# Reading an antibody interface on a LuxR-family protein

The target is a LuxR-family regulatory protein from Sphingomonadaceae, possibly just one domain of it: MDDPSHDPINQLTPRELETLRAIALGLSAKEVAKLLNIAPRTVERHIDHIRLKTRTRNRSHMVAFAIANGLV

The starting binder is an antibody Fv: VH: QVQLQQPGSELVRPGASVKLSCKASGYTLTRGFIHWVKQRPGQGLEWIGNIISLFDETNYNEKFKRKATLTVDTSSNTAYMELSSLTSEDSAVYFCTVNNLKYWGQGTSVTVSS VL: DVVMTQTPLSLPVSLGDQASISCRSSQSLLYGGVLAALHWYLQKPGQSPKLLIYKVSNRASGVPDRFSGSGSGTDFTLKISRVEAEDLGVYFCSQGFRKTATFGGGTKLEIK

Folding the sequences together gives this model.
Amino acid sequence: MDDPSHDPINQLTPRELETLRAIALGLSAKEVAKLLNIAPRTVERHIDHIRLKTRTRNRSHMVAFAIANGLV
Amino acid sequence: QVQLQQPGSELVRPGASVKLSCKASGYTLTRGFIHWVKQRPGQGLEWIGNIISLFDETNYNEKFKRKATLTVDTSSNTAYMELSSLTSEDSAVYFCTVNNLKYWGQGTSVTVSS
Amino acid sequence: DVVMTQTPLSLPVSLGDQASISCRSSQSLLYGGVLAALHWYLQKPGQSPKLLIYKVSNRASGVPDRFSGSGSGTDFTLKISRVEAEDLGVYFCSQGFRKTATFGGGTKLEIK
């Protein structure tokens, strides 16, 4: 009936979810890169994809999205 | 479409343990919190706890911390809750729910009787 | 802990009446301009909660448009414009703000 693929939180990949949660916990992009053992440019790409998929405007809005959807 | 398959009923003896299953289809359990909820006959809904395998994280309502153990088998896309040292107070329907409480299983009715 | 207070506990109606059910949260479910997941369910005897409204005001698939949800902050309302027999049962609200969950105590919609 309801299609979970239309919920923005369900459109995020596992790496995007890890990135979003780390950002919501207060990590900088550089800290996220170290945590996930990936390049900082890759973190920036994840952030861009998260913002597009969740329609969030900035970091503060991404954090609010994570909290409101029970991720943190 | 999301389905959470739970067995309909379990009859168990006092003092025993039971392991309840919640098999998902149309939703990957590793990526989100799976919540477990208790409902005694004629009563409201009581949150037991949740688990998310992506982050290796389990959170319990303090009331259930020594009663319930939550696990996920990612290969079978199945969540489990083990209830230990069963008493009559544990006789209830137990639900699993995912996607921040949007999708619910049909529940397992646990009856603890001698 | 977010406490959800649901009123009334029992709501007797005649078929065709409008019904209104309230949930109030102990703290705002609005963070940074974003509402937390506040959902409404109907539970019939022997069944699981069935989702009616998600994220305050969005009807789940297959739910008639006589059901509507509204509210913000701490006060939320479910309305049924014309009660039908299939609407009878117990209504619950839930919140999933931050990774935990809490539920309203329920409202039994029943015939006068």
């Amino acid at each position: 009936m309801d299609d979970p693929s239309h919920d923005p939180i369900n459109q995020l990949t596992p790496r995007e979810l890890e990135t979003l949660r780390a950002i919501a916990l207060g990590l900088s992009a550089k800290e996220v890169a170290k945590l996930l053992n990936i390049a900082p440019r890759t973190v920036e790409r994840h952030i861009d994809h998260i913002r597009l998929k969740t329609r969030t405007r900035n970091r503060s809005h991404m954090v609010a999205f994570a909290i409101a959807n029970g991720l943190v | 479409q999301v389905q959470l398959q739970q067995p309909g009923s379990e009859l168990v003896r006092p003092g025993a343990s039971v392991k309840l299953s919640c098999k998902a289809s149309g939703y990957t359990l590793t990526r989100g919190f799976i919540h477990w909820v208790k409902q005694r006959p004629g009563q409201g809904l009581e949150w037991i706890g949740n688990i998310i395998s992506l982050f290796d994280e389990t959170n319990y309502n303090e009331k259930f911390k020594r009663k319930a153990t939550l696990t996920v088998d990612t290969s079978s896309n199945t969540a489990y809750m083990e209830l230990s040292s069963l008493t009559s107070e544990d006789s209830a329907v137990y639900f699993c729910t995912v996607n921040n409480l949007k999708y619910w299983g049909q529940g397992t009715s646990v009856t603890v009787s001698s | 802990d977010v406490v959800m207070t649901q009123t009334p506990l029992s709501l007797p109606v005649s078929l065709g009446d409008q019904a209104s059910i309230s949930c109030r949260s102990s703290q705002s479910l609005l963070y940074g301009g974003v509402l937390a997941a506040l959902h409404w369910y109907l539970q019939k005897p022997g069944q699981s909660p069935k989702l009616l409204i998600y994220k305050v005001s969005n009807r789940a698939s297959g739910v008639p448009d006589r059901f509507s949800g509204s509210g913000s902050g701490t006060d939320f309302t479910l309305k049924i414009s014309r009660v039908e027999a299939e609407d009878l049962g117990v209504y619950f609200c839930s919140q999933g703000f931050r990774k935990t969950a809490t539920f309203g105590g329920g409202t039994k919609l029943e015939i006068k």

The site spans the target's N-terminal loop (Asp2 to Asp7), Asn10, a helical face from Pro14 to Arg21, and the C-terminal helix and tail (His61 to Val72). All structures and binding effects here are computed, not observed.

Numbering runs sequentially along each chain. Binder residues are marked heavy or light, and unmarked ones are the target's. Each mutant is made from the baseline, the best design so far, and compared with it.

## Heavy-chain loops near Asn10

Heavy Phe33 grazes Arg21, Gly70 and Leu71, while heavy Asn99 hydrogen-bonds to Asp7 and Asn10. What is the verdict on heavy F33I/N99P? Much weaker predicted binding, with no dependable placement on the target. Proline cannot make those side-chain bonds and may distort CDR-H3, but either swap could be responsible.

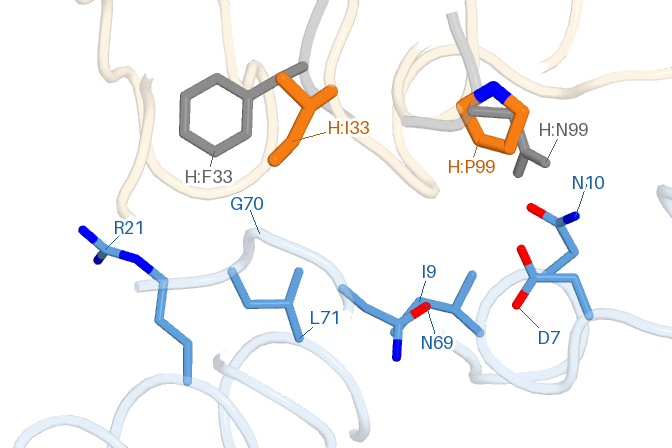
Heavy F33I/N99P near Asp7, Asn10, Arg21 and Gly70, with old side chains gray, new ones orange and target residues blue. Here and below, any dashes link polar atoms that lie close in one sampled model; the text goes by what most predictions agree on, which may be fewer bonds.

Heavy Tyr27, in CDR-H1, only brushes Asn10. Is heavy Y27N a gain, a loss or a wash? A predicted wash, so the baseline stays. The asparagine finds no lasting contact, and heavy Arg31 shifts its packing from Asn10 and Leu17 to Pro14. The ring apparently contributes little at this stage.

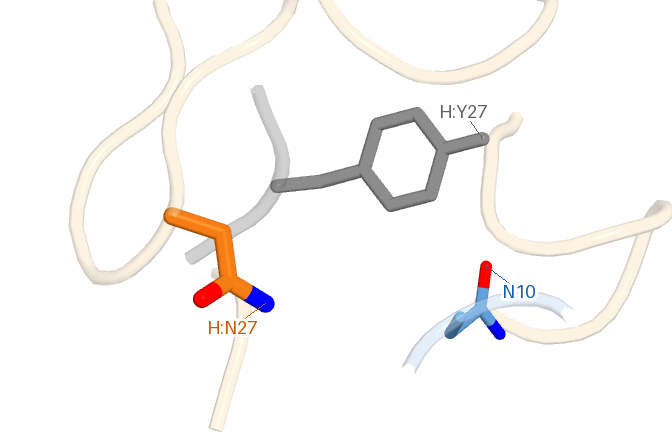
Heavy Y27N beside Asn10.

## Asn69 and the N-terminal loop

Light Gly96, in CDR-L3, makes glancing contact with Ala68, Asn69 and Gly70. How is light G96R expected to compare? It likely improves binding, and it becomes the baseline. The arginine hydrogen-bonds to the Asn69 backbone. Heavy Asn100 also gains a bond to Asn69 and heavy Tyr27 one to Asn10, although heavy Asn99 loses its bond to Asp7. A long, positive donor plausibly suits the exposed carbonyls at the end of a helix.

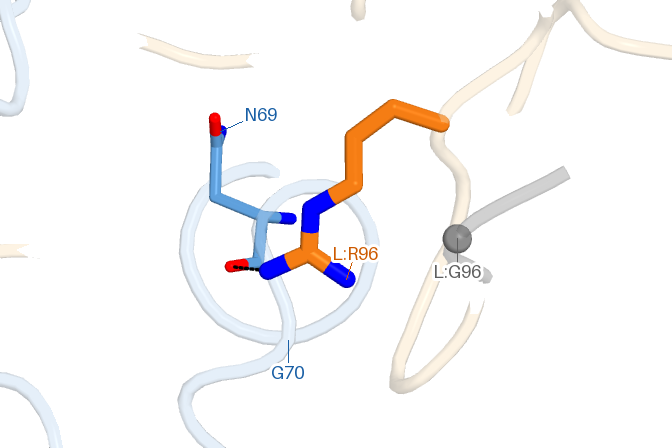
Light G96R beside Asn69 and Gly70.

With light Arg96 now bonded to the Asn69 backbone, would light R96H bind less well? Yes, in the prediction. Histidine merely skims Ala68 to Gly70, and new contacts elsewhere with Asp2 and Asp7 do not compensate. Shorter and mostly neutral, it probably cannot stand in for arginine.

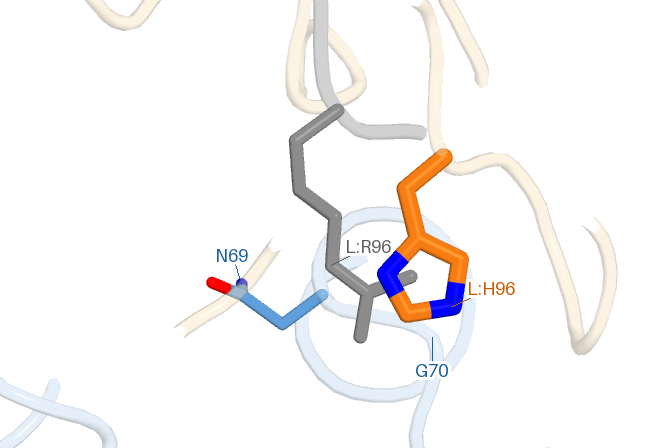
Light R96H beside Asn69 and Gly70.

Heavy Asn100, in CDR-H3, hydrogen-bonds to Asp7 and Asn69. What would you anticipate from heavy N100H? A decline in predicted binding. Histidine rests against Ile9 and Asn69 but makes neither bond, suggesting that a compact amide fits this polar spot better than a ring.

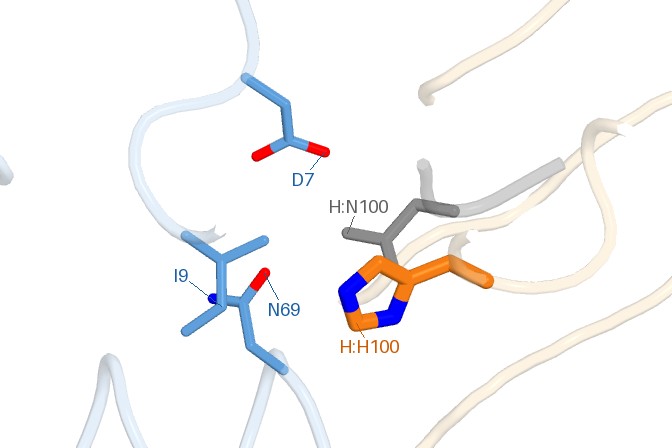
Heavy N100H among Asp7, Ile9 and Asn69.

Light Tyr54, a framework residue, lies against Ser5. What is the verdict on light Y54W? No real change in predicted binding, and tyrosine stays. Tryptophan packs on Asp2 and Pro4 instead. Heavy Tyr103 gains a bond to the Ser5 backbone while heavy Tyr27 loses its bond to Asn10, so the contacts seem to be traded evenly.

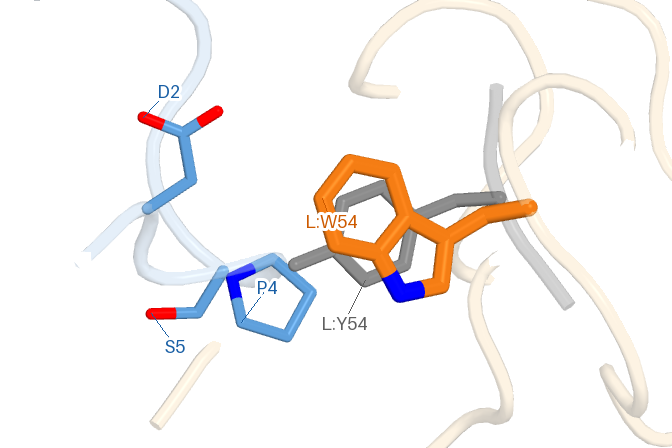
Light Y54W beside Asp2, Pro4 and Ser5.

## CDR-H1 and the helical faces

Heavy Arg31 bonds to the Leu12 backbone and leans on Pro14, while light Tyr31 covers Ala64 and Ile67. Is heavy R31M with light Y31W a gain, a loss or a wash? A large predicted loss, leaving no reliable bound arrangement. Methionine lacks arginine's hydrogen-bond donors, and tryptophan may crowd the helix, but their effects cannot be separated.

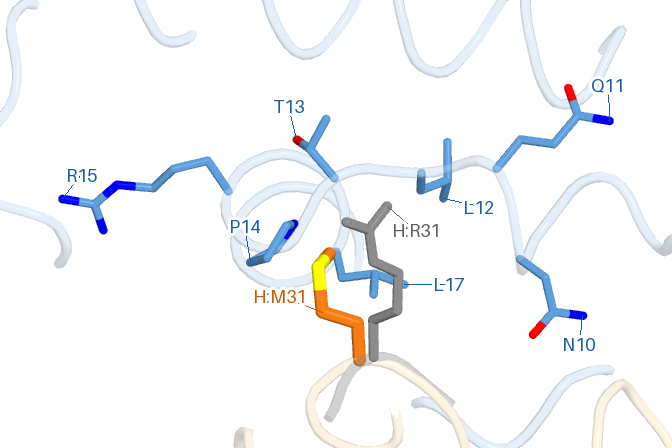
Heavy R31M near Asn10, Leu12, Pro14 and Leu17, with the mutant laid onto the earlier design's pose.

Heavy Gly32 sits at the edge of Asn10, hardly in contact. What is the expected outcome of heavy G32S? Binding likely improves, and the serine is carried forward. It too only grazes Asn10, so the contacts do not explain the gain. Replacing a flexible glycine may steady the loop.

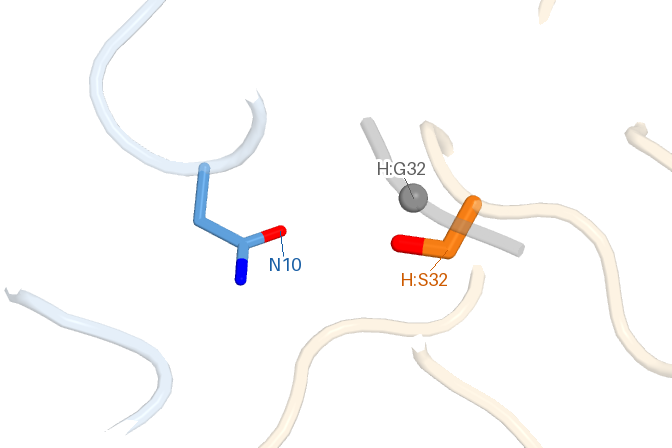
Heavy G32S beside Asn10.

Heavy Ser32 lightly touches Asn10, and heavy Phe55, in CDR-H2, lies across Leu17, Glu18 and Arg21. Would heavy S32H/F55I bind less well? Yes, far less well by prediction, and the complex has no convincing pose. Histidine may be too bulky beside Asn10, or isoleucine may cover the helix poorly compared with a flat ring.

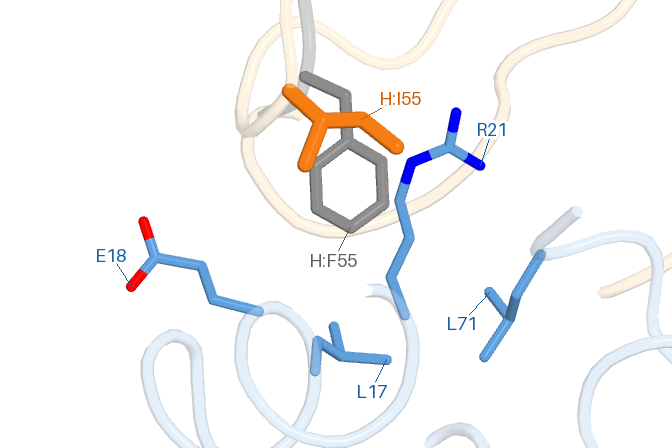
Heavy F55I against Leu17, Glu18, Arg21 and Leu71.

## The C-terminal helix and tail

Light Lys99 hydrogen-bonds to the backbone of Gly70 and Leu71 and packs against Gly70 and Val72. What would you anticipate from light K99N? A steep decline in predicted binding. Asparagine keeps no steady contact, and heavy Asn100 lets go of Asn69. The tail's carbonyls probably need lysine's reach and charged amine.

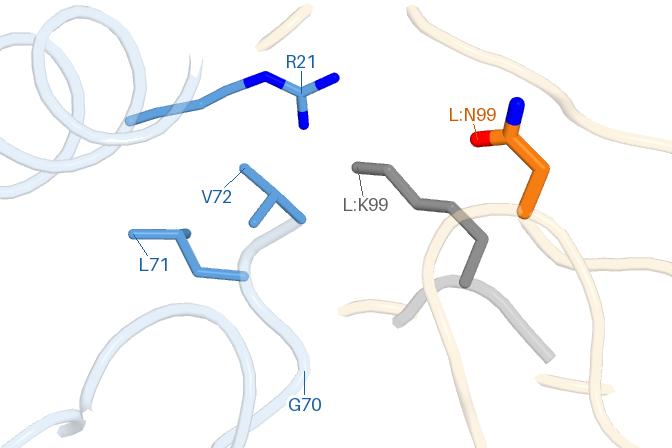
Light K99N near Arg21, Gly70, Leu71 and Val72.

In the current baseline, light Arg96 only skirts Ala68, Asn69 and Gly70. What is the verdict on light R96Q? Weaker predicted binding. Glutamine packs on Gly70, but heavy Phe33 and light Lys99 lose contacts with that residue, and the heavy Asn100 bond to Asn69 goes too. Arginine outperforms glycine, histidine and glutamine here, perhaps because its length and charge support the surrounding network.

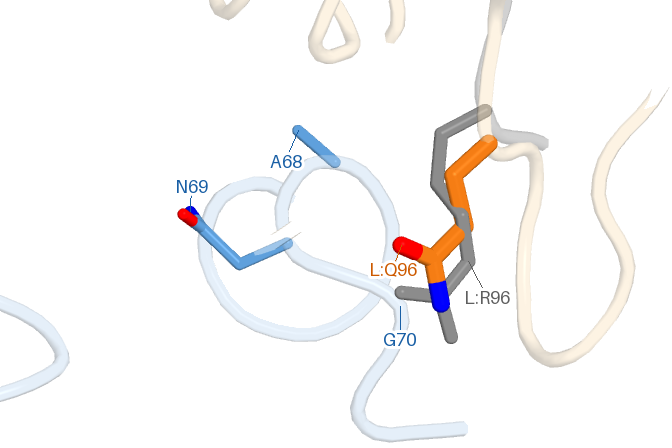
Light R96Q beside Ala68, Asn69 and Gly70.

Light Tyr31 rests on Ala64 and Ile67, and light Phe97 has no persistent contact. Is light Y31V/F97T a gain, a loss or a wash? A predicted loss. Valine touches the same two residues and threonine adds a bond to the Ile67 backbone, but heavy-chain contacts with Pro4, Asn69 and Gly70 disappear. Removing two rings may loosen the fit more than one new bond can repay.

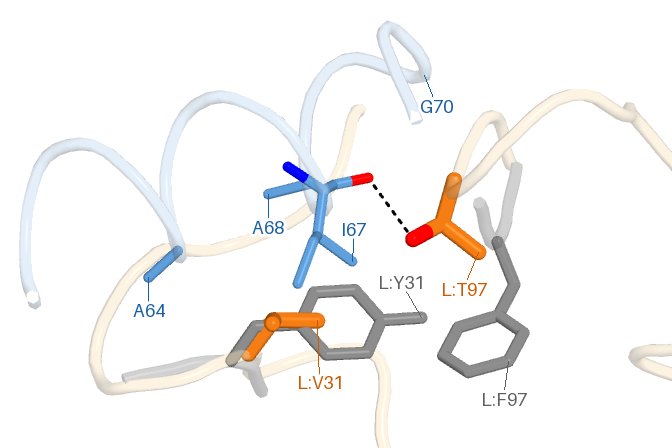
Light Y31V/F97T along Ala64, Ile67, Ala68 and Gly70.

Heavy Tyr27 now packs on Pro4 and Asn10, and heavy Asn100 bonds to Asn69. How is heavy Y27E/N100H expected to compare? Binding is likely much impaired. Glutamate holds no contact, and histidine packs on Ile9 without bonding to Asn69. The histidine was already unfavorable alone, and a negative charge near the aspartate-rich loop may add to the cost.

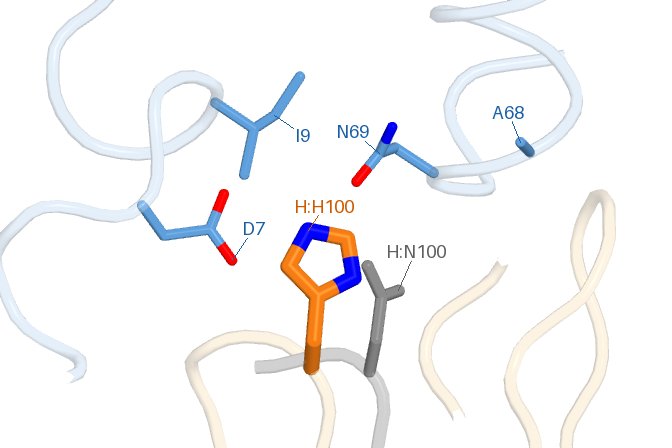
Heavy N100H near Asp7, Ile9, Ala68 and Asn69.

Light Lys99 still holds the tail from Gly70 to Val72. Would light K99E bind less well? Yes, the predicted drop is large. Glutamate loses hold of the tail, and the heavy Asn100 bond to Asn69 is again missing. A carboxylate cannot donate hydrogen bonds to carbonyls, so this swap, like the asparagine, points to a need for a long, positive donor.

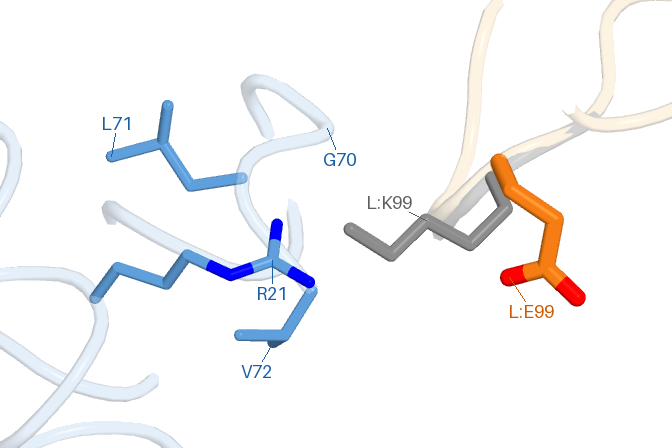
Light K99E near Arg21, Gly70, Leu71 and Val72.

## The Pro14 helix and Pro4

Heavy Leu54 packs on Pro14 and Leu17, while heavy Lys102 has no regular partner. What would you anticipate from heavy L54H/K102I? An improvement in predicted binding, and both swaps are kept. Histidine preserves the packing and adds a hydrogen bond to Glu18. Isoleucine takes over from heavy Tyr103 in packing on Pro4, and heavy Asn99 gains a bond to that proline's backbone. Each new side chain seems to match its neighbors, but neither is tested alone.

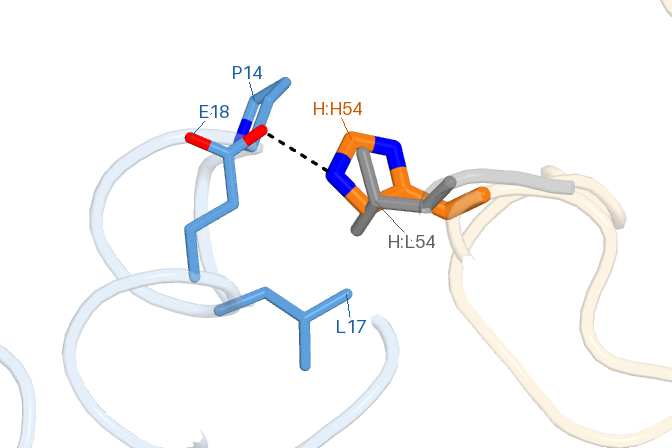
Heavy L54H against Pro14, Leu17 and Glu18.

## The assembled interface

The best design carries heavy G32S/L54H/K102I and light G96R. It is predicted to bind far better than the start, with a confidently modelled interface.

Its sequence is: VH: QVQLQQPGSELVRPGASVKLSCKASGYTLTRSFIHWVKQRPGQGLEWIGNIISHFDETNYNEKFKRKATLTVDTSSNTAYMELSSLTSEDSAVYFCTVNNLIYWGQGTSVTVSS VL: DVVMTQTPLSLPVSLGDQASISCRSSQSLLYGGVLAALHWYLQKPGQSPKLLIYKVSNRASGVPDRFSGSGSGTDFTLKISRVEAEDLGVYFCSQRFRKTATFGGGTKLEIK

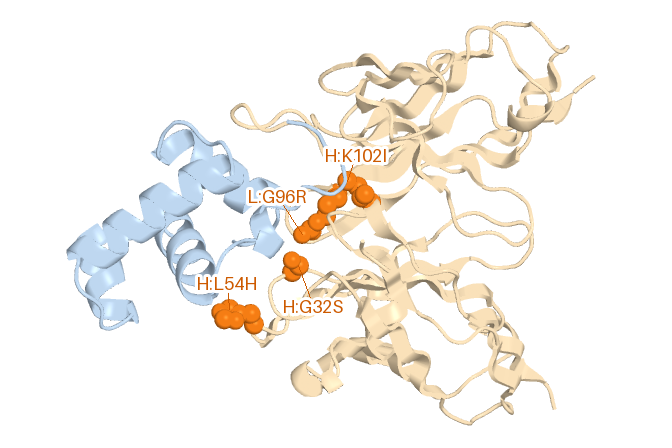
The whole final complex, with the target pale blue, the binder pale orange and side chains that differ from the start as orange spheres.

At the target's C-terminal end, the predictions favor long, positive donors for the backbone of Asn69 and Gly70, supplied by light Arg96 and Lys99. They also favor a compact amide, heavy Asn100, facing Asn69. Light Tyr31, Val34 and Phe97 cover the neighboring nonpolar patch from Ala64 to Ala68.

Near Asn10, they favor a small polar side chain, heavy Ser32, which hydrogen-bonds to it in the final model. Heavy Arg31 bonds to the Leu12 backbone, heavy His54 and Phe55 lay rings on the Pro14 helix, and heavy Ile102 meets Pro4. Support for these last four is less direct, because they change only in paired swaps.

The predictions argue against shortening or neutralizing light Arg96 or Lys99, making light position 99 acidic, or putting histidine at heavy position 100. More tentatively, they discourage proline at heavy position 99 and removing the rings of heavy Phe33, heavy Phe55, light Tyr31 or light Phe97.